# Shaping a nanobody against a RidA family protein

The target is a RidA family protein from Pseudomonadota, possibly one domain of it. Its site combines a helical patch with two loops, mixing hydrophobic side chains with aspartates.

Target sequence: MIIRTNPDVGYLGADIFDAFAFRQSVKAGDTYYYAGVAPLKGTLDSLELVGKDDMTAQFNYILDVIDACLKADGLDRSKLATWTFYTTDIKAFMEVMPGILGPWVGEHRPSSTTVEVRAFVHPDQLLEITATAVAA

Starting nanobody (VHH) binder: QVQLQESGGGLVQAGGSLRLSCAASGNTYNTWYMGWYRQAPGKEREFVAAIMLSGYLKYADSVKGRFTISRDNAKNTVYLQMNSLKPEDTAVYYCASGFTFYWGQGTQVTVSS

In silico complex, binder last:
Amino acid sequence: MIIRTNPDVGYLGADIFDAFAFRQSVKAGDTYYYAGVAPLKGTLDSLELVGKDDMTAQFNYILDVIDACLKADGLDRSKLATWTFYTTDIKAFMEVMPGILGPWVGEHRPSSTTVEVRAFVHPDQLLEITATAVAA
Amino acid sequence: QVQLQESGGGLVQAGGSLRLSCAASGNTYNTWYMGWYRQAPGKEREFVAAIMLSGYLKYADSVKGRFTISRDNAKNTVYLQMNSLKPEDTAVYYCASGFTFYWGQGTQVTVSS
């Protein structure tokens, strides 16, 4: 059975999920698939970027949203299995990533992919992260 | 970069109708969302209506039943049909695309009592 939810964590409003036909958290068996988290917040009519020109601010916000989504599903960071980092500026991201990510994951190291992409939905967006967790 | 050009504003008496147009040109990558916003003097810009390529629609409560948003995808143009206009609808109306990431220059709508 597949369970689809939008955890109420101060991220996106329900109208965003409806308008773009997706859900933030999709559980299939013991596996939780999280939609990509962008440094955005708000509703369809008032969506705004968090951390303009600030890779660190965007990164920390995205990590906070992922952490809150995990907690809303009764999980924690130790249940992350894999994640993918998409960035428009891989040099800037690699400068800040180890110092933030290391303490954040601690001993529970997901598999990962990091790639540079041309653009995101918001022109000032620098980073987006997809994540998958396993409850077992 | 997308260019958005509004037209169709003007002076109209209360109870009347007006149709706004917004033509998108240039880099139309983000026109999957097109919206109308308005700003009265001394007030913050507020949401009016939005339409997506999927057919999803949203209206502000203050305009539901009076305003209709529509689009012509062949022309990359979105329309706002404004009926039963009130003096409170007086504002500069702005077209937006990609949510609120790109804006037109605005068109003045003035509703006289």

Numbering is sequential along each chain and follows no antibody scheme. The target's helical patch spans Asp15 to Phe20, and its loops span Thr43 to Leu47 and Ala119 to Asp124. All structures and binding effects here are computed rather than measured.

## Trial 1

Could Trp32Leu with Phe99Tyr give the binder a tighter hold? No, the predicted hold is far looser. In the starting design, Trp32 in CDR1 and Phe99 in CDR3 both cover the target's Phe20 and Val121. Shrinking one and adding a hydroxyl to the other may spoil this hydrophobic fit, though the variant cannot be placed reliably.

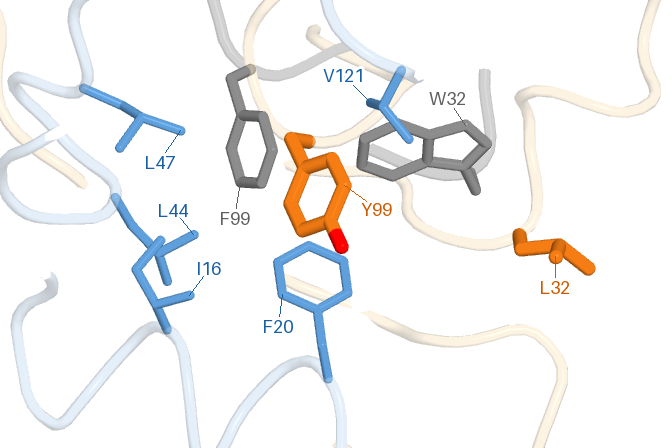
Trp32Leu and Phe99Tyr near target Phe20 and Val121, with old side chains gray, new ones orange and target residues blue. Only one of the repeated predictions is pictured each time, with dashes for its possible hydrogen bonds; the text counts only contacts that most of the models share.

## Trial 2

Is binding lost with Tyr33Phe and Phe99Tyr? Yes, predicted binding declines. The binder's Tyr33, in CDR1, rests against target Leu44, as does its Phe99. One ring loses a hydroxyl and the other gains one, but with the resulting pose uncertain, neither can be singled out.

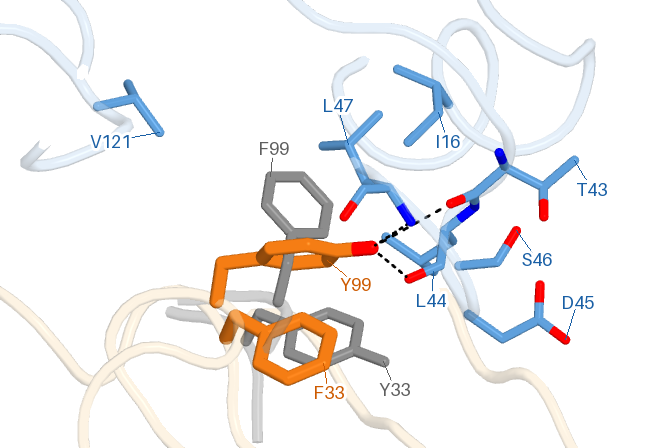
Tyr33Phe and Phe99Tyr near target Ile16, Leu44 and Leu47.

## Trial 3

Does Tyr33Phe with Thr100Ser bind more tightly than the running best? No, about as tightly in the model. Phenylalanine still meets target Leu44, and serine in CDR3, like threonine, only grazes target Asp45 and Leu47. This tolerance suggests that Phe99Tyr caused the previous decline.

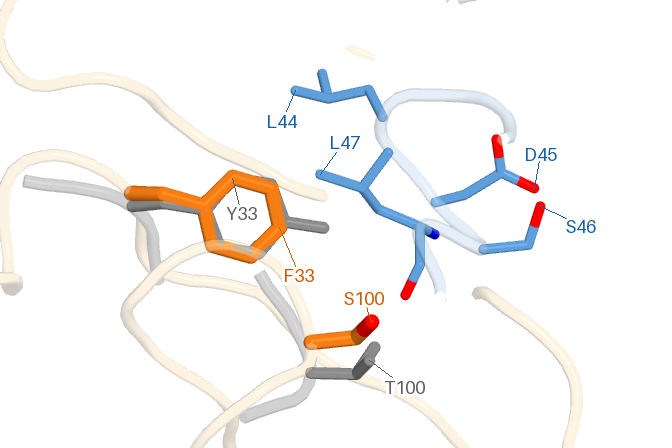
Tyr33Phe and Thr100Ser beside target Leu44, Asp45 and Leu47.

## Trial 4

With Tyr56Ile and Phe101Asn, would the complex be more or less stable? Less stable, by prediction. The binder's Tyr56, in CDR2, lies against target Asp18, Ala19 and Leu44, while its Phe101, in CDR3, covers target Val121, His122 and Pro123. No dependable pose emerges, but losing both rings plausibly weakens both patches.

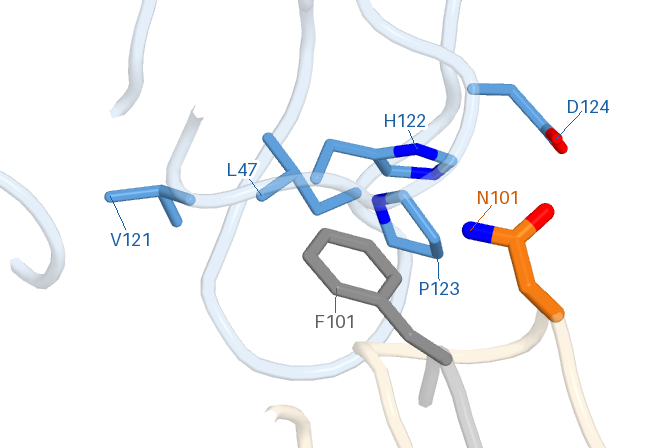
Phe101Asn beside target Val121, His122 and Pro123.

## Trial 5

Is Tyr33Asp beneficial, detrimental or neutral? Detrimental to computed binding. It removes a ring from target Leu44 and probably brings negative charge near target Asp45. Either could hurt, although the new contacts are uncertain.

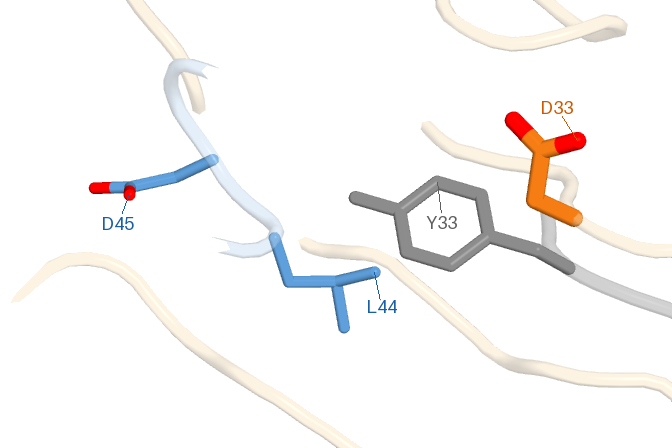
Tyr33Asp beside target Leu44 and Asp45.

## Trial 6

If built, would a variant with Tyr56Asp and Tyr102Trp beat the running best? Probably not; it is predicted to fall short. Aspartate replaces a ring next to target Asp18, inviting repulsion, and tryptophan enlarges a CDR3 residue that touches target Pro123. Without a trustworthy pose, the cause stays open.

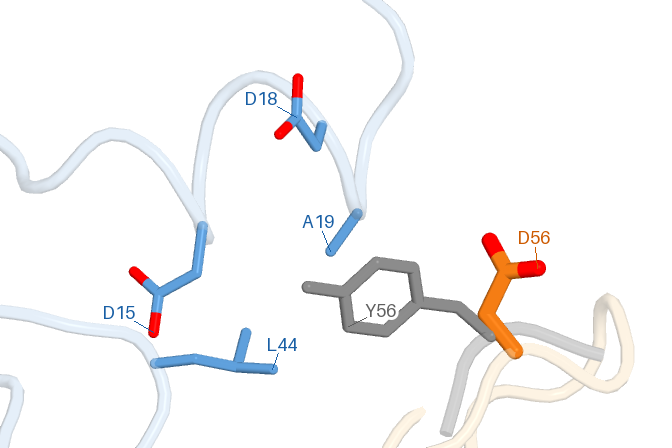
Tyr56Asp laid onto the earlier design's pose, near target Asp15, Asp18, Ala19 and Leu44.

## Trial 7

Could Tyr33Lys with Phe99Tyr tighten the hold? No, the modelled hold is looser, so the starting design remains the running best. Charged lysine may replace the ring on target Leu44 poorly, and Phe99Tyr is already suspect. The variant's placement is too doubtful to say more.

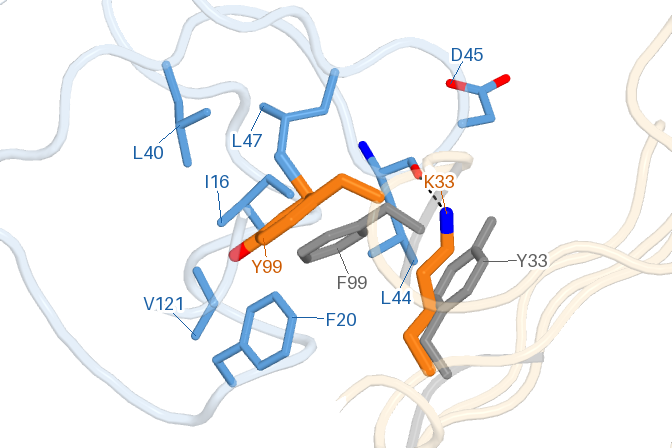
Tyr33Lys and Phe99Tyr near target Phe20, Leu44 and Asp45.

## Trial 8

Is binding lost with Trp32Tyr and Thr100Gly? No, predicted binding improves, and both substitutions carry forward. Tyrosine keeps tryptophan's contact with target Phe20 but not Val121, and glycine gives up threonine's faint contacts.

Elsewhere, binder Met52 reaches target Leu44, and binder Phe101 reaches target Leu47. The smaller residues may let their neighbours settle closer, though their separate effects are unknown.

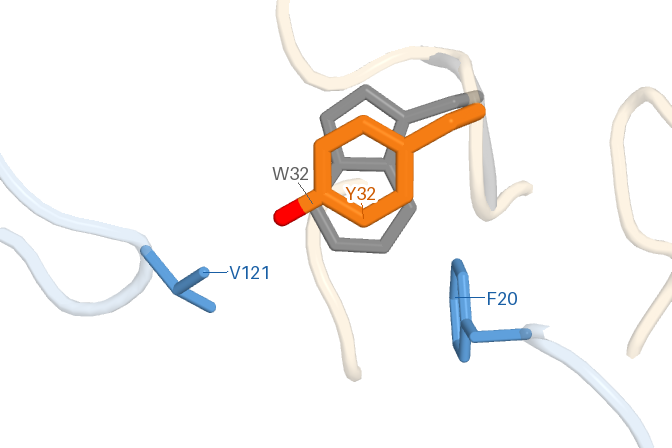
Trp32Tyr beside target Phe20 and Val121.

## Trial 9

Does Phe99Tyr with Phe101Tyr bind more tightly than the running best? No, less tightly in the model. Binder residue 99 loses target Ile16 and Leu44. Binder residue 101 keeps target Pro123 but trades Leu47, Val121 and His122 for Asp124. The hydrogen bond from binder Tyr33 to the target's Leu44 backbone also disappears. The added hydroxyls seem ill suited to this largely nonpolar surface.

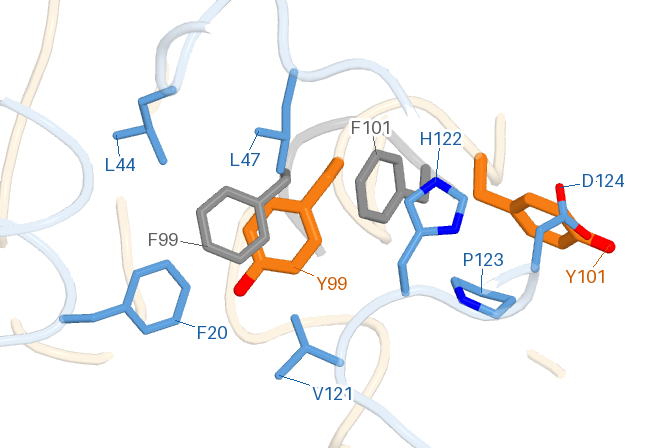
Phe99Tyr and Phe101Tyr near target Phe20, Leu47, Val121 and Pro123.

## Trial 10

If Met52Leu went into the binder, would the complex be more or less stable? More stable, by prediction, and leucine stays. This CDR2 residue keeps target Ala19 and Phe20 and lets go of Leu44, so contacts alone do not explain the gain. Leucine is less flexible than methionine and may cost less to hold in place.

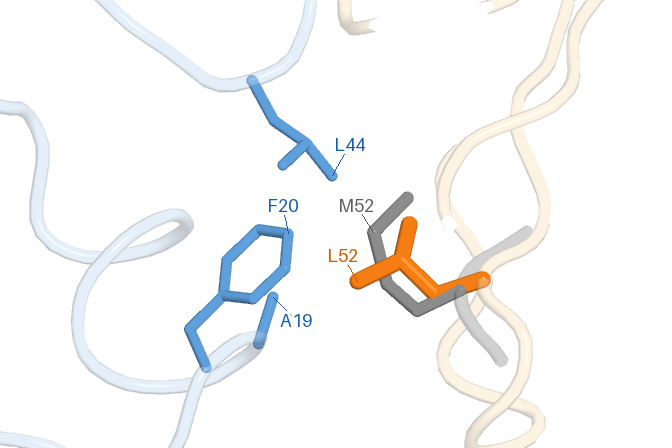
Met52Leu beside target Ala19, Phe20 and Leu44.

## Trial 11

Is Tyr33Trp with Tyr56Gly beneficial, detrimental or neutral? Strongly detrimental to predicted binding. Tryptophan retains the hydrogen bond to the target's Leu44 backbone but no longer nestles against that residue. Glycine abandons target Asp18, Ala19 and Leu44. Binder Leu52 and Lys58 also lose hydrophobic contacts, suggesting that the disruption spreads along CDR2.

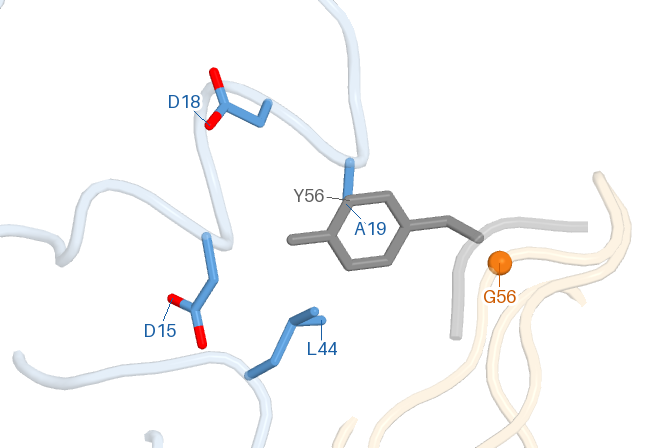
Tyr56Gly near target Asp18, Ala19 and Leu44.

## Trial 12

Would a variant with Tyr56Asp and Phe101Tyr beat the running best? Probably not; it is expected to fall far short. No reliable pose shows why. Plausibly, aspartate sacrifices packing and repels target Asp18, while the new hydroxyl disturbs the fit around target Leu47 and Val121.

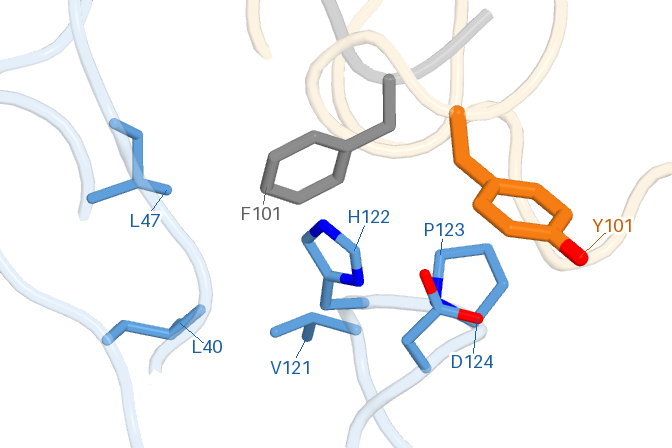
Phe101Tyr near target Leu47, Val121, His122 and Pro123.

## Trial 13

Could Asn30Tyr with Phe101Val give a tighter hold? Yes, the predicted hold is far tighter, and both are kept. In CDR1, binder Asn30 has no lasting contact, whereas tyrosine lies along target Val121, His122 and Pro123 and hydrogen-bonds to the Phe120 backbone. Valine retains only target Pro123 from phenylalanine's partners.

Binder Tyr32 switches from target Phe20 to Val121, adding a backbone hydrogen bond, while binder Phe99 loses target Leu44. CDR1 appears to take over the target's Val121 loop from CDR3, perhaps using room that valine frees, but the credit belongs to the pair.

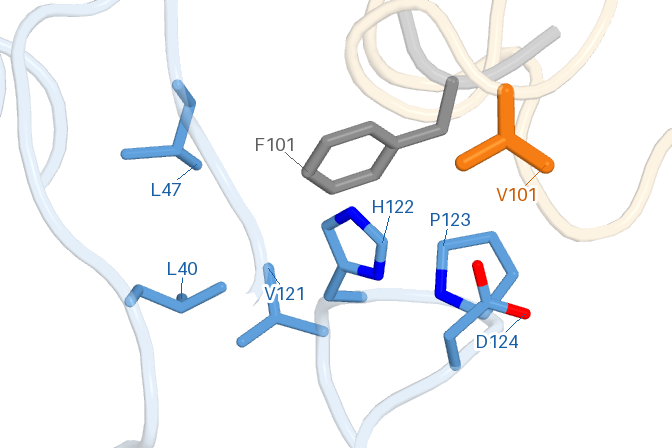
Phe101Val near target Val121, His122 and Pro123.

## Trial 14

Is binding lost with Leu53Ser and Phe99Trp? No, computed binding improves, and both join the running best. Binder Phe99 by now touches only target Phe20 and Leu47. Tryptophan adds target Ile16, Leu44 and His122, plus a hydrogen bond to the Val121 backbone, and binder Tyr32 regains target Phe20.

An indole offers both a broad nonpolar face and an NH donor, which may suit this pocket. Binder residue 53, in CDR2, makes no stable contact in either form, though an indirect contribution is possible.

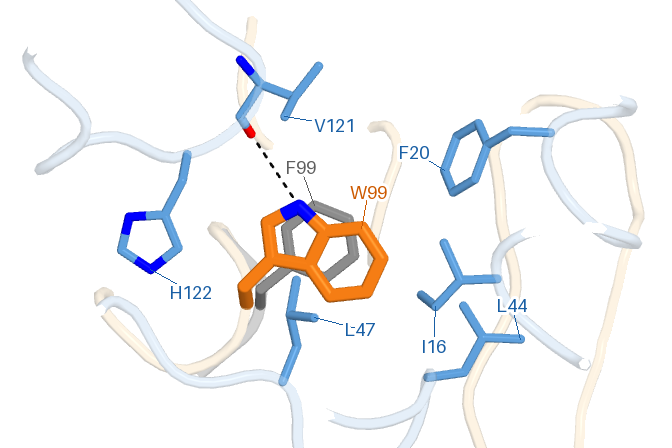
Phe99Trp among target Ile16, Phe20, Leu44, Leu47, Val121 and His122.

## Trial 15

With Tyr56Val and Val101Trp, would the complex be more or less stable? Much less stable, by prediction. Valine at binder position 56 keeps only target Ala19. The new tryptophan extends from target Pro123 to Val121 and His122, but binder Trp99 loses target His122 and its Val121 hydrogen bond, bonding instead to the Thr43 and Leu44 backbones. Crowding in CDR3 may compound the lost CDR2 packing.

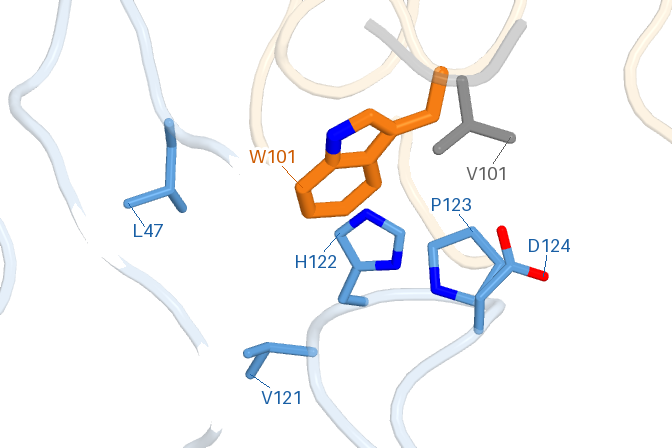
Val101Trp near target Val121, His122 and Pro123.

## Trial 16

Is Tyr56Ile with Trp99His beneficial, detrimental or neutral? Strongly detrimental in the model. Isoleucine loses target Asp18 and Leu44, and the smaller, more polar histidine keeps only target Leu47. Binder Tyr30 also loses much of its grip, including the hydrogen bond to target Phe120, which binder Tyr29 picks up. An underfilled pocket may be unsettling the nearby contacts.

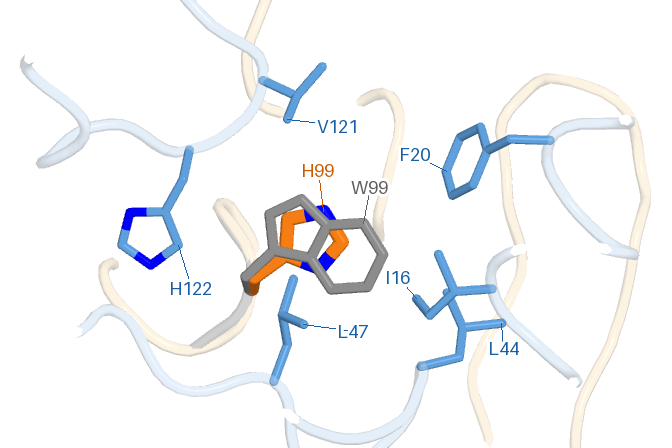
Trp99His among target Ile16, Phe20, Leu44, Leu47 and Val121.

## What this target wants from a binder

The overall best design comes from trial 14 and is predicted to bind far better than the start. It carries Asn30Tyr, Trp32Tyr, Met52Leu, Leu53Ser, Phe99Trp, Thr100Gly and Phe101Val.

Final sequence: QVQLQESGGGLVQAGGSLRLSCAASGNTYYTYYMGWYRQAPGKEREFVAAILSSGYLKYADSVKGRFTISRDNAKNTVYLQMNSLKPEDTAVYYCASGWGVYWGQGTQVTVSS

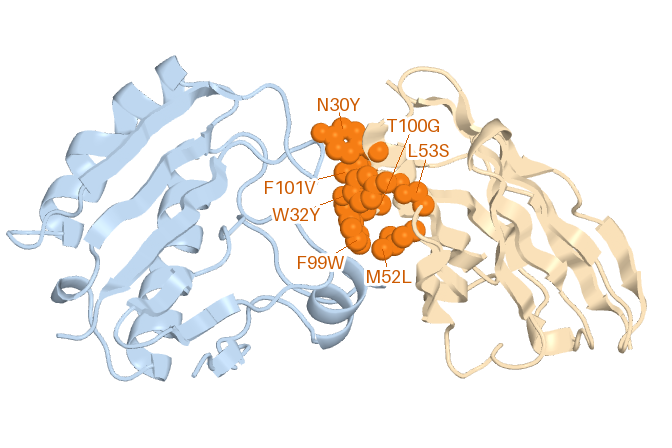
The whole final complex, with the target pale blue, the binder pale orange and side chains that differ from the start as orange spheres.

The predictions favor aromatic residues that cover hydrophobic surface while hydrogen-bonding to the target's backbone. On the binder, that means tryptophan at 99 between the helix and both loops, tyrosines at 30 and 32 along the target's Val121 loop, and tyrosine at 33 on target Leu44, where phenylalanine also seems tolerated.

Around this core, they favor binder Leu52 and Tyr56 against the helix, with small residues at 100 and 101. Binder Lys58 forms salt bridges with target Asp15 and Asp45, and framework Tyr37 and Phe47 also meet that Asp45, though no trial tests these three.

The predictions discourage charge at binder position 33, tyrosine or histidine at 99, asparagine, tyrosine or tryptophan at 101, and loss of the ring at 56. Most of these preferences are inferred from paired substitutions, since only Tyr33Asp and Met52Leu are tried alone.